Engineer: The target is an acetyltransferase, or possibly one domain of it.

Target sequence: MRNINKQRVANINPLWSMYRHVNRFKVLKQTIVIEICRYLPSLKLKRWMYRHLLKMTVGEHTAFAYKVVPDIMYPEYIYIGHNSIVGYNTVLLTHEFLVDEFRTGKICIGNNTMIGANVTILPGVTIGSNVKVGAGCIVTKDIPNNALAYGNPLQIVRQRDK

Starting minibinder: SSEELREFVKEFRAGASLSDGEKVEFMMLMVRVAMGEKLSPEEREELIRLFRKMAPGSKHKPAARAVEEAIRNGDKKTARAFLQEF

The two are predicted to dock like this:
Amino acid sequence: MRNINKQRVANINPLWSMYRHVNRFKVLKQTIVIEICRYLPSLKLKRWMYRHLLKMTVGEHTAFAYKVVPDIMYPEYIYIGHNSIVGYNTVLLTHEFLVDEFRTGKICIGNNTMIGANVTILPGVTIGSNVKVGAGCIVTKDIPNNALAYGNPLQIVRQRDK
Amino acid sequence: SSEELREFVKEFRAGASLSDGEKVEFMMLMVRVAMGEKLSPEEREELIRLFRKMAPGSKHKPAARAVEEAIRNGDKKTARAFLQEF
């Protein structure tokens, strides 16, 4: 289960009224920053821009690979601890537009966690510390500490090597 | 007292002195309370410590006491309301 806030809408999908939920100039600024950052080679500068221009909470030594896409509406809902890795082309979603519903939710990722390439993390998901998330996963639910997550549908295995 | 909570959370964020690592720990513990999980006594005291570090003093006592009490009692409704504003 994901920790999300839901808002039902009646007749017209909520994307047509997105600027009732967020300032259009905020979204423009954030989109530009995200596009610049996805190709920046400097891990330090990228972390600084995410923290200060997107208001993300990012611990020390957490690194973002190329082409990472934080949420364009609410990147400030993203919390990532220390010494974690977000792999290439991974998408961190803190909102969802459905035909009849608008959803928001925070993403929390712990310390020393590796998020593989091409992962999609849905709004309201908490991923613990010392987790490995395999490439290509859609993370649809919380992942406890010390777990391995892989596959679609998502499979979660606690850290027991024997 | 939705508006009281909203004003408290706004002041709470503005006065925050937690490092980013501490903010993540705070969020992860608060999410667990909001989802109805029982925190260990040690985890509960750490969450209260972090909460008080973010909101020192008596500036918004009624709302701050309500959130602390929600943490102690596992009141998931109040924890969810706090997170929606935070």

Analyst: Every structure and binding outcome here comes from computation, and none from measurement.

Engineer: If we make V24K, do we lose affinity?

Analyst: Yes, predicted affinity falls sharply. Val24, on the binder's second helix, rests against target Tyr79, Ile80 and Gly81. With lysine there, the complex has no reliable pose. A long, charged side chain probably suits this largely nonpolar patch poorly.

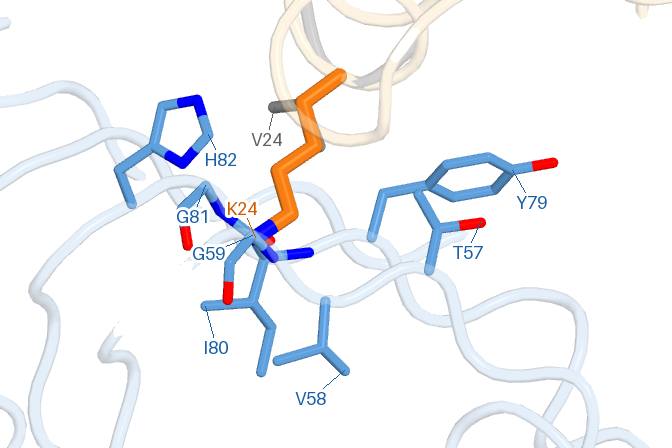
V24K laid onto the earlier pose near target Tyr79, Ile80 and Gly81, with the old side chain gray, the new one orange and target residues blue. In every panel, a dashed line is a polar contact in that particular model; the discussion ignores those that don't recur across predictions.

Engineer: Does M28Y+V31T confer improved recognition of the target?

Analyst: No, predicted recognition is far worse. Binder Met28 lies against target Cys108, Gly110, Thr126 and Gly128, while binder Val31 only grazes the surface. The variant's placement is uncertain. A rigid ring may not fit where flexible methionine does, but either swap could be responsible.

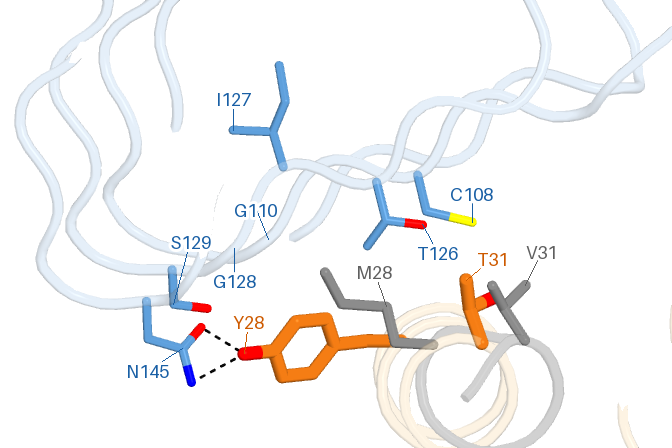
M28Y+V31T near target Cys108, Gly110, Thr126 and Gly128.

Engineer: Claim: V31K+I48L+F86Q and the starting design bind about equally. True or false?

Analyst: False; the variant is predicted to bind better and becomes the current lead. Where valine hardly reached, binder Lys31 rests on target Asn3 and hydrogen-bonds to Thr126 and the Gly124 backbone. Binder Gln86 settles against target Lys106, which phenylalanine only brushed, and position 48 stays out of contact. The new hydrogen bonds are a plausible cause, though no swap is isolated.

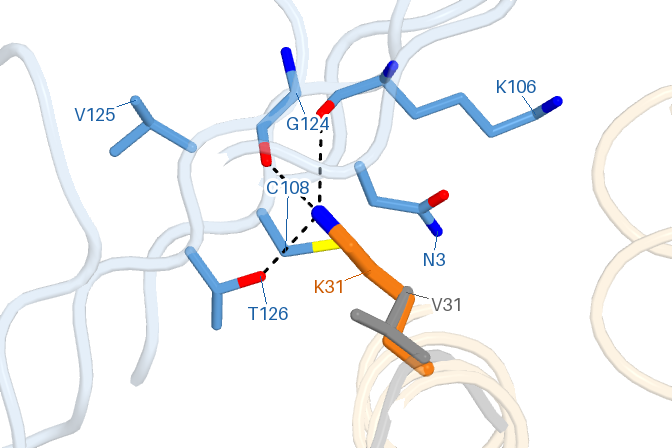
V31K near target Asn3, Gly124 and Thr126.

Engineer: So if I introduce D20A+K23R+L47A, does binding go down?

Analyst: Yes, it drops steeply in the prediction. Binder Asp20 forms a salt bridge with target Arg51 and a hydrogen bond to the Val58 backbone, and alanine can make neither. Binder residue 23 moves from target Thr57 to Tyr79, while binder residue 47 has no lasting contact either way. I suspect the lost polar anchor.

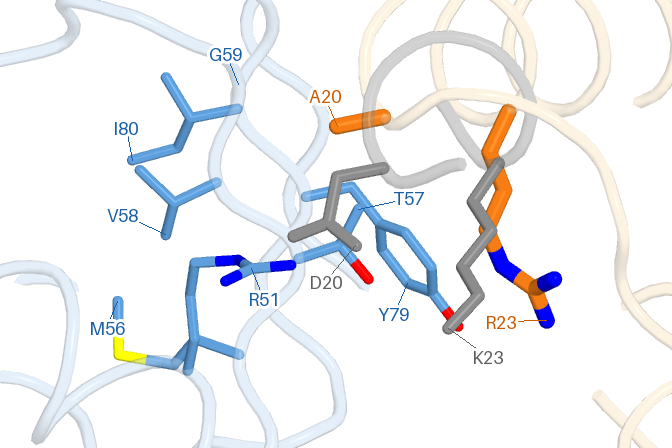
D20A+K23R near target Arg51, Thr57, Val58 and Tyr79.

Engineer: If we make K31L, do we lose affinity?

Analyst: Yes, modelled affinity falls. Leucine leans on target Cys108 but gives up lysine's hydrogen bonds to Gly124 and Thr126, and the pose shifts. This lone swap suggests that nonpolar contact cannot replace a hydrogen-bond donor here.

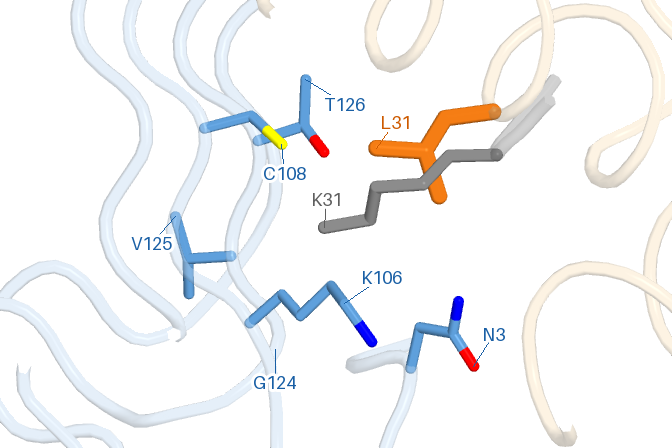
K31L near target Cys108, Gly124 and Thr126.

Engineer: Does V24M+L83T+Q84A improve recognition?

Analyst: No, computed recognition worsens greatly, and no dependable pose emerges. Leu83 and Gln84, on the binder's fifth helix, make only glancing contacts in the current lead. That makes crowding by the longer Met24 near target Tyr79 a reasonable guess, though the other swaps could contribute.

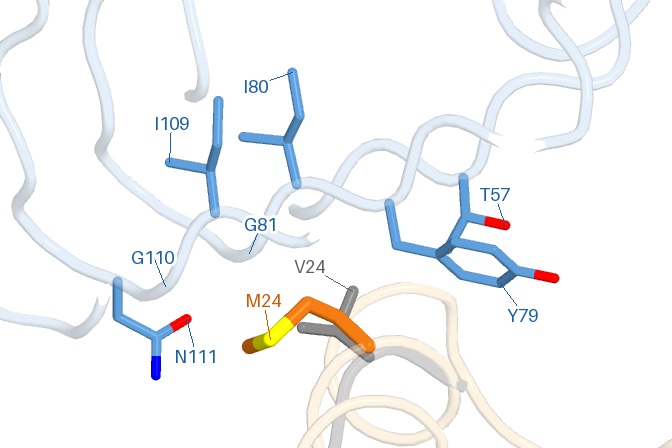
V24M near target Tyr79, Ile80 and Gly81.

Engineer: Claim: K23R alone and the current lead bind about equally. True or false?

Analyst: True, about equally by prediction, so the binder keeps Lys23. Both long, positive side chains rest on target Thr57. This suggests that K23R was not the main problem in D20A+K23R+L47A.

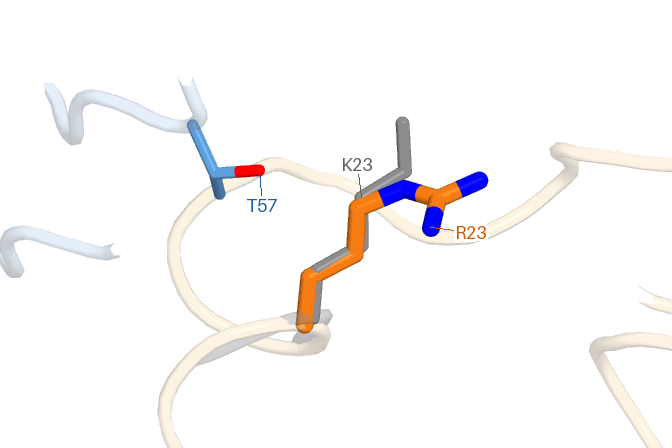
K23R beside target Thr57.

Engineer: So if I introduce D20V+M28F, does binding go down?

Analyst: Yes, predicted binding falls heavily, with no trustworthy pose. Valine cannot reproduce the binder's salt bridge to target Arg51, and phenylalanine puts a ring where methionine meets target Thr126 and Gly128. Either could account for the loss.

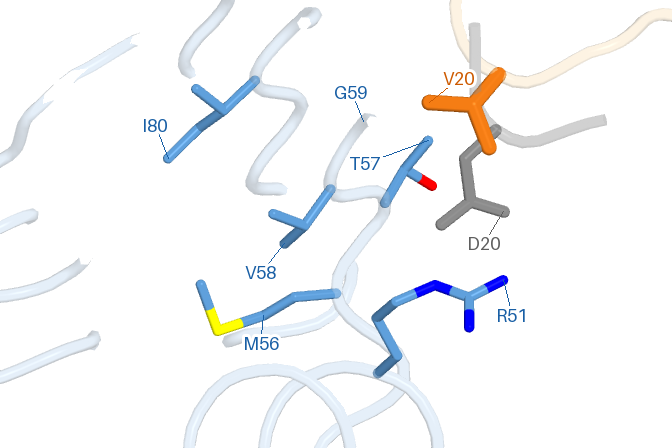
D20V near target Arg51, Thr57 and Val58.

Engineer: If we make D20T, do we lose affinity?

Analyst: No, we are predicted to gain it, and this becomes the current lead. Threonine trades the salt bridge for a hydrogen bond to target Arg51 and sits against Val58 and Gly59. Further along the helix, binder Met27 gains target Cys108, Met28 gains Ile109, and Lys31 bonds to the Val125 backbone. A negative charge seems unnecessary, and the helix may simply seat better.

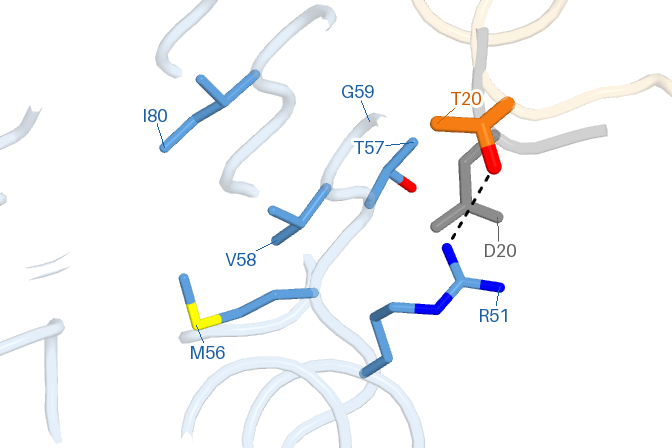
D20T near target Arg51, Val58 and Gly59.

Engineer: Does V24L+K31Q improve recognition?

Analyst: No, modelled recognition is much poorer. Binder Leu24 still meets target Tyr79. Binder Gln31 hydrogen-bonds to target Asn3 and Thr126, but loses lysine's bonds to the backbone of Lys106, Gly124 and Val125. Binder Met27 also leaves target Cys108. A shorter, neutral amide may serve those backbone oxygens poorly, though the leucine could share the blame.

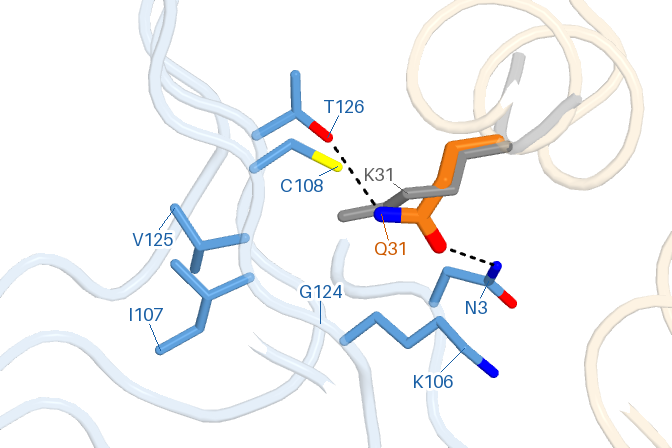
K31Q near target Asn3, Lys106, Gly124, Val125 and Thr126.

Engineer: Claim: K23Q+L83F and the current lead bind about equally. True or false?

Analyst: False; the variant is expected to bind worse. Binder Gln23 stays on target Thr57, and binder Phe83 keeps its backbone bond to target Lys106 while adding contact with that residue and Asn3. However, binder Lys31 gains a salt bridge to target Asp142 as it loses the Lys106 and Val125 backbones, and binder Met27 slips off target Cys108. Those losses may outweigh the gains.

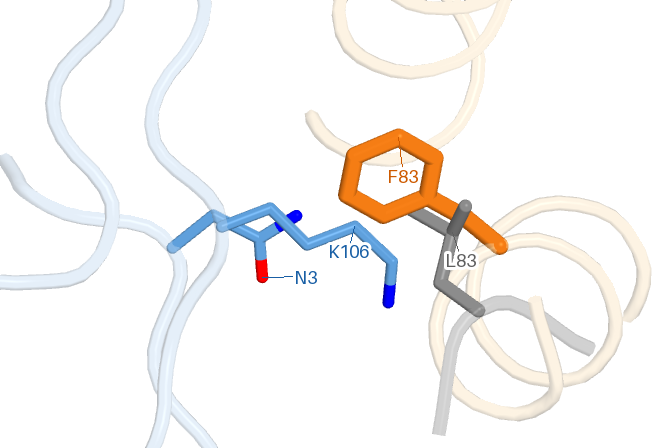
L83F near target Asn3 and Lys106.

Engineer: So if I introduce K31V+M35S+Q86D, does binding go down?

Analyst: Yes, far down in the prediction. Binder Val31 loses all of lysine's hydrogen bonds, and Ser35 falls short of target Met1, Arg2 and Asn3, which methionine covers. Binder residue 86 switches from target Lys106 to a hydrogen bond with Tyr77, which apparently cannot offset shortening two interface side chains.

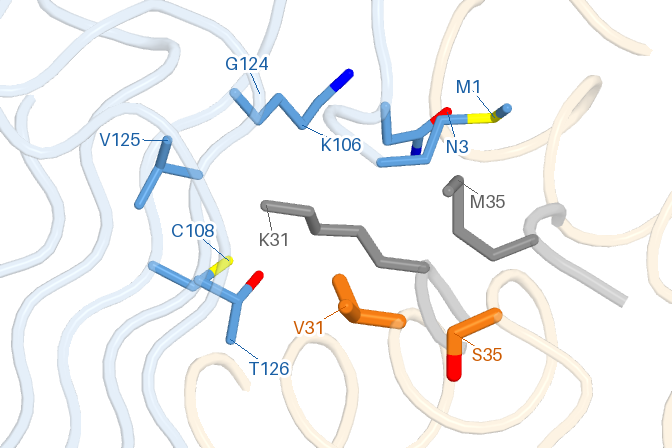
K31V+M35S near target Met1, Asn3, Gly124 and Thr126.

Engineer: If we make Q84N, do we lose affinity?

Analyst: No, predicted affinity is kept, and Gln84 stays in the current lead. Both amides touch and hydrogen-bond to target Asn5, so that contact seems to tolerate a shorter reach.

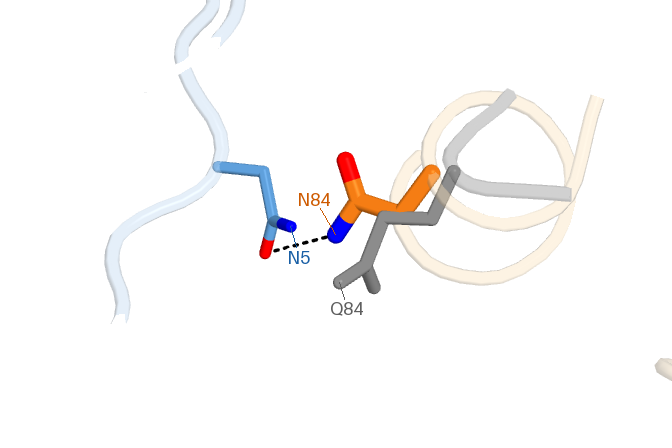
Q84N beside target Asn5.

Engineer: Does M35F improve recognition?

Analyst: No, it is predicted to worsen considerably. Phenylalanine keeps target Met1 and Asn3 but loses Arg2. Binder Lys31 loses its bonds to the target's Lys106 and Val125 backbones, and binder Gln84 its bond to target Asn5. The stiff ring may disturb the polar contacts around it.

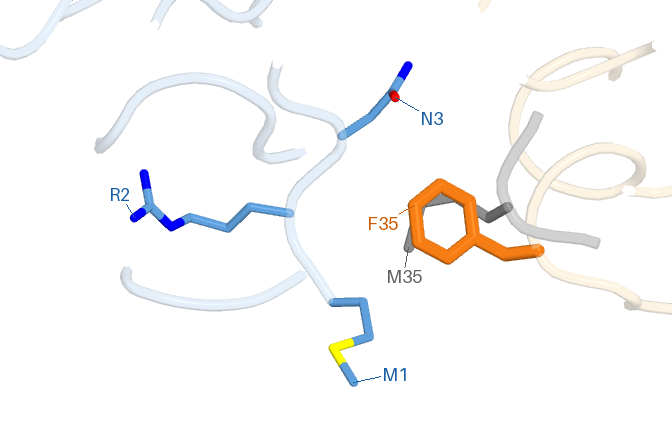
M35F near target Met1, Arg2 and Asn3.

Engineer: Claim: M28W and the current lead bind about equally. True or false?

Analyst: False; computed binding is far worse, and the pose is uncertain. Binder Met28 fits against target Cys108, Ile109 and Thr126. This is the first aromatic tried there alone, and it agrees with the tyrosine and phenylalanine variants: the site probably lacks room for a ring.

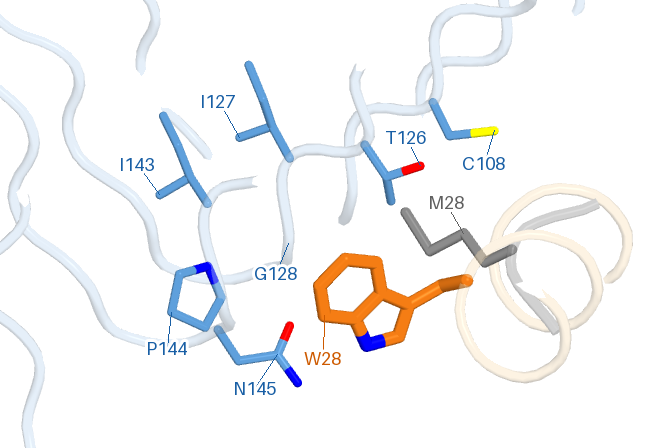
M28W near target Cys108, Thr126 and Gly128.

Engineer: So if I introduce V24I+K31I+Q84R, does binding go down?

Analyst: Yes, modelled binding drops a long way, and the pose moves. Binder residue 24 leaves target Tyr79 for Thr57. Binder Ile31 touches target Cys108 and Thr126 without hydrogen bonds, and binder Thr20 loses target Val58 and Gly59. Binder Arg84 spreads over target Asn3, Ile4 and Asn5, seemingly too little to make up for the disrupted second helix.

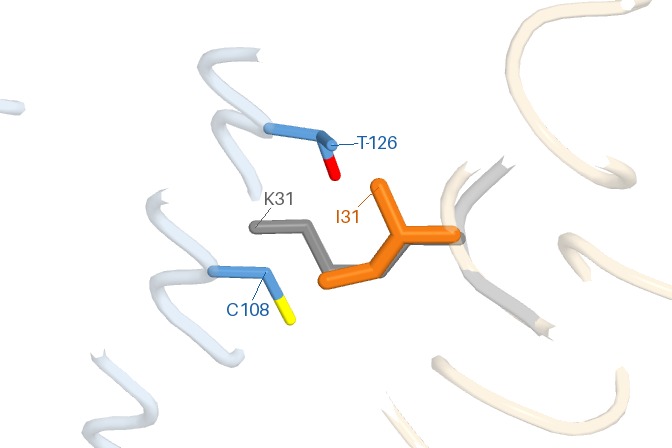
K31I near target Cys108 and Thr126, with the old binder laid onto the new pose.

Engineer: If we make M35R+Q86L, do we lose affinity?

Analyst: No, predicted affinity rises, and both swaps enter the current lead. Binder Arg35 gives up target Met1 and Arg2, keeps Asn3 and forms a salt bridge with Asp142. Binder Leu86 only skims target Lys106, where glutamine sat more closely. The new charge pair is the likelier explanation, though neither swap is tested alone.

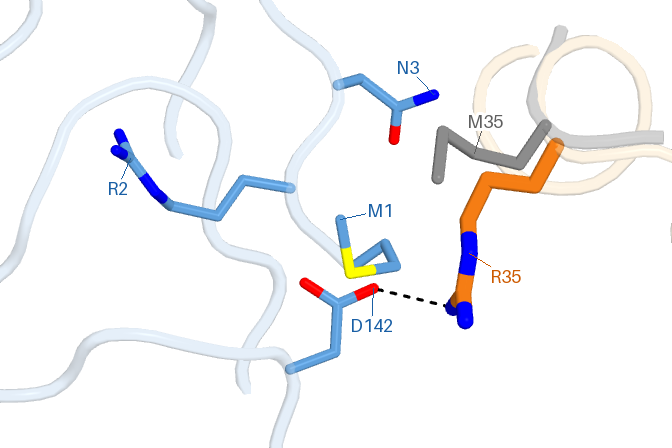
M35R near target Met1, Arg2, Asn3 and Asp142.

Engineer: Does T20D improve recognition?

Analyst: No; predicted recognition is about the same, so Thr20 stays. Aspartate restores the salt bridge to target Arg51 and the bond to the Val58 backbone. Threonine's earlier advantage does not show in this background, and the contacts do not say why.

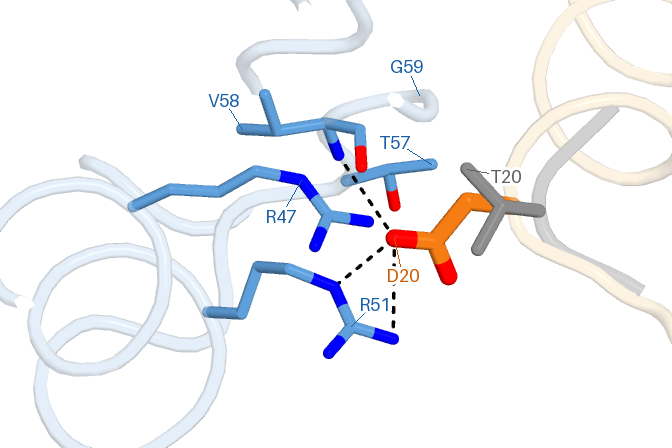
T20D near target Arg51, Thr57 and Val58.

Engineer: Which design is best overall?

Analyst: The one carrying D20T+V31K+M35R+I48L+F86L, which is predicted to bind far better than the start and has a confidently modelled interface.

Final sequence: SSEELREFVKEFRAGASLSTGEKVEFMMLMKRVARGEKLSPEEREELLRLFRKMAPGSKHKPAARAVEEAIRNGDKKTARAFLQEL

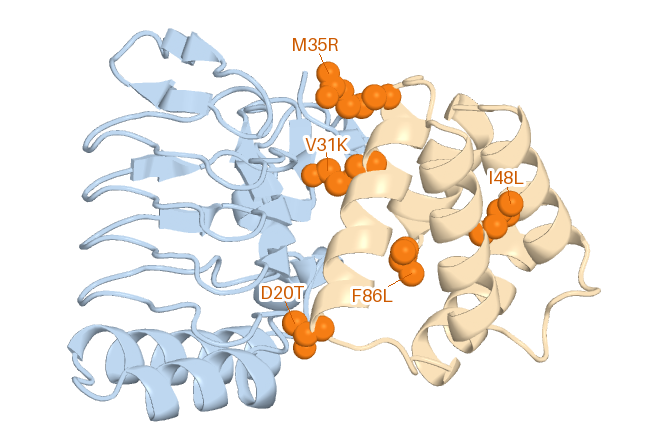
The final complex, with the target pale blue, the binder pale orange and side chains that differ from the start as orange spheres.

Engineer: What does this target want from a binder?

Analyst: The predictions favor a second helix with polar anchors around a compact nonpolar middle. At one end, binder position 20 needs a short partner for target Arg51, either threonine or aspartate. At the other, binder Lys31 reaches target Thr126 and the backbone of Lys106, Gly124 and Val125, while binder Arg35 pairs with target Asp142. Between them, binder Val24 and Met28 fit against the target strands bearing Tyr79, Cys108 and Ile109, helped by binder Met27, which is never varied. At the edges, the binder takes lysine or arginine at 23 and either amide at 84, and its Leu83 backbone bonds to target Lys106.

The predictions argue against rings at binder positions 28 and 35, lysine at 24 and uncharged replacements for Lys31. Larger nonpolar residues at 24 and nonpolar ones at 20 also look unfavorable, though those appear only alongside other swaps.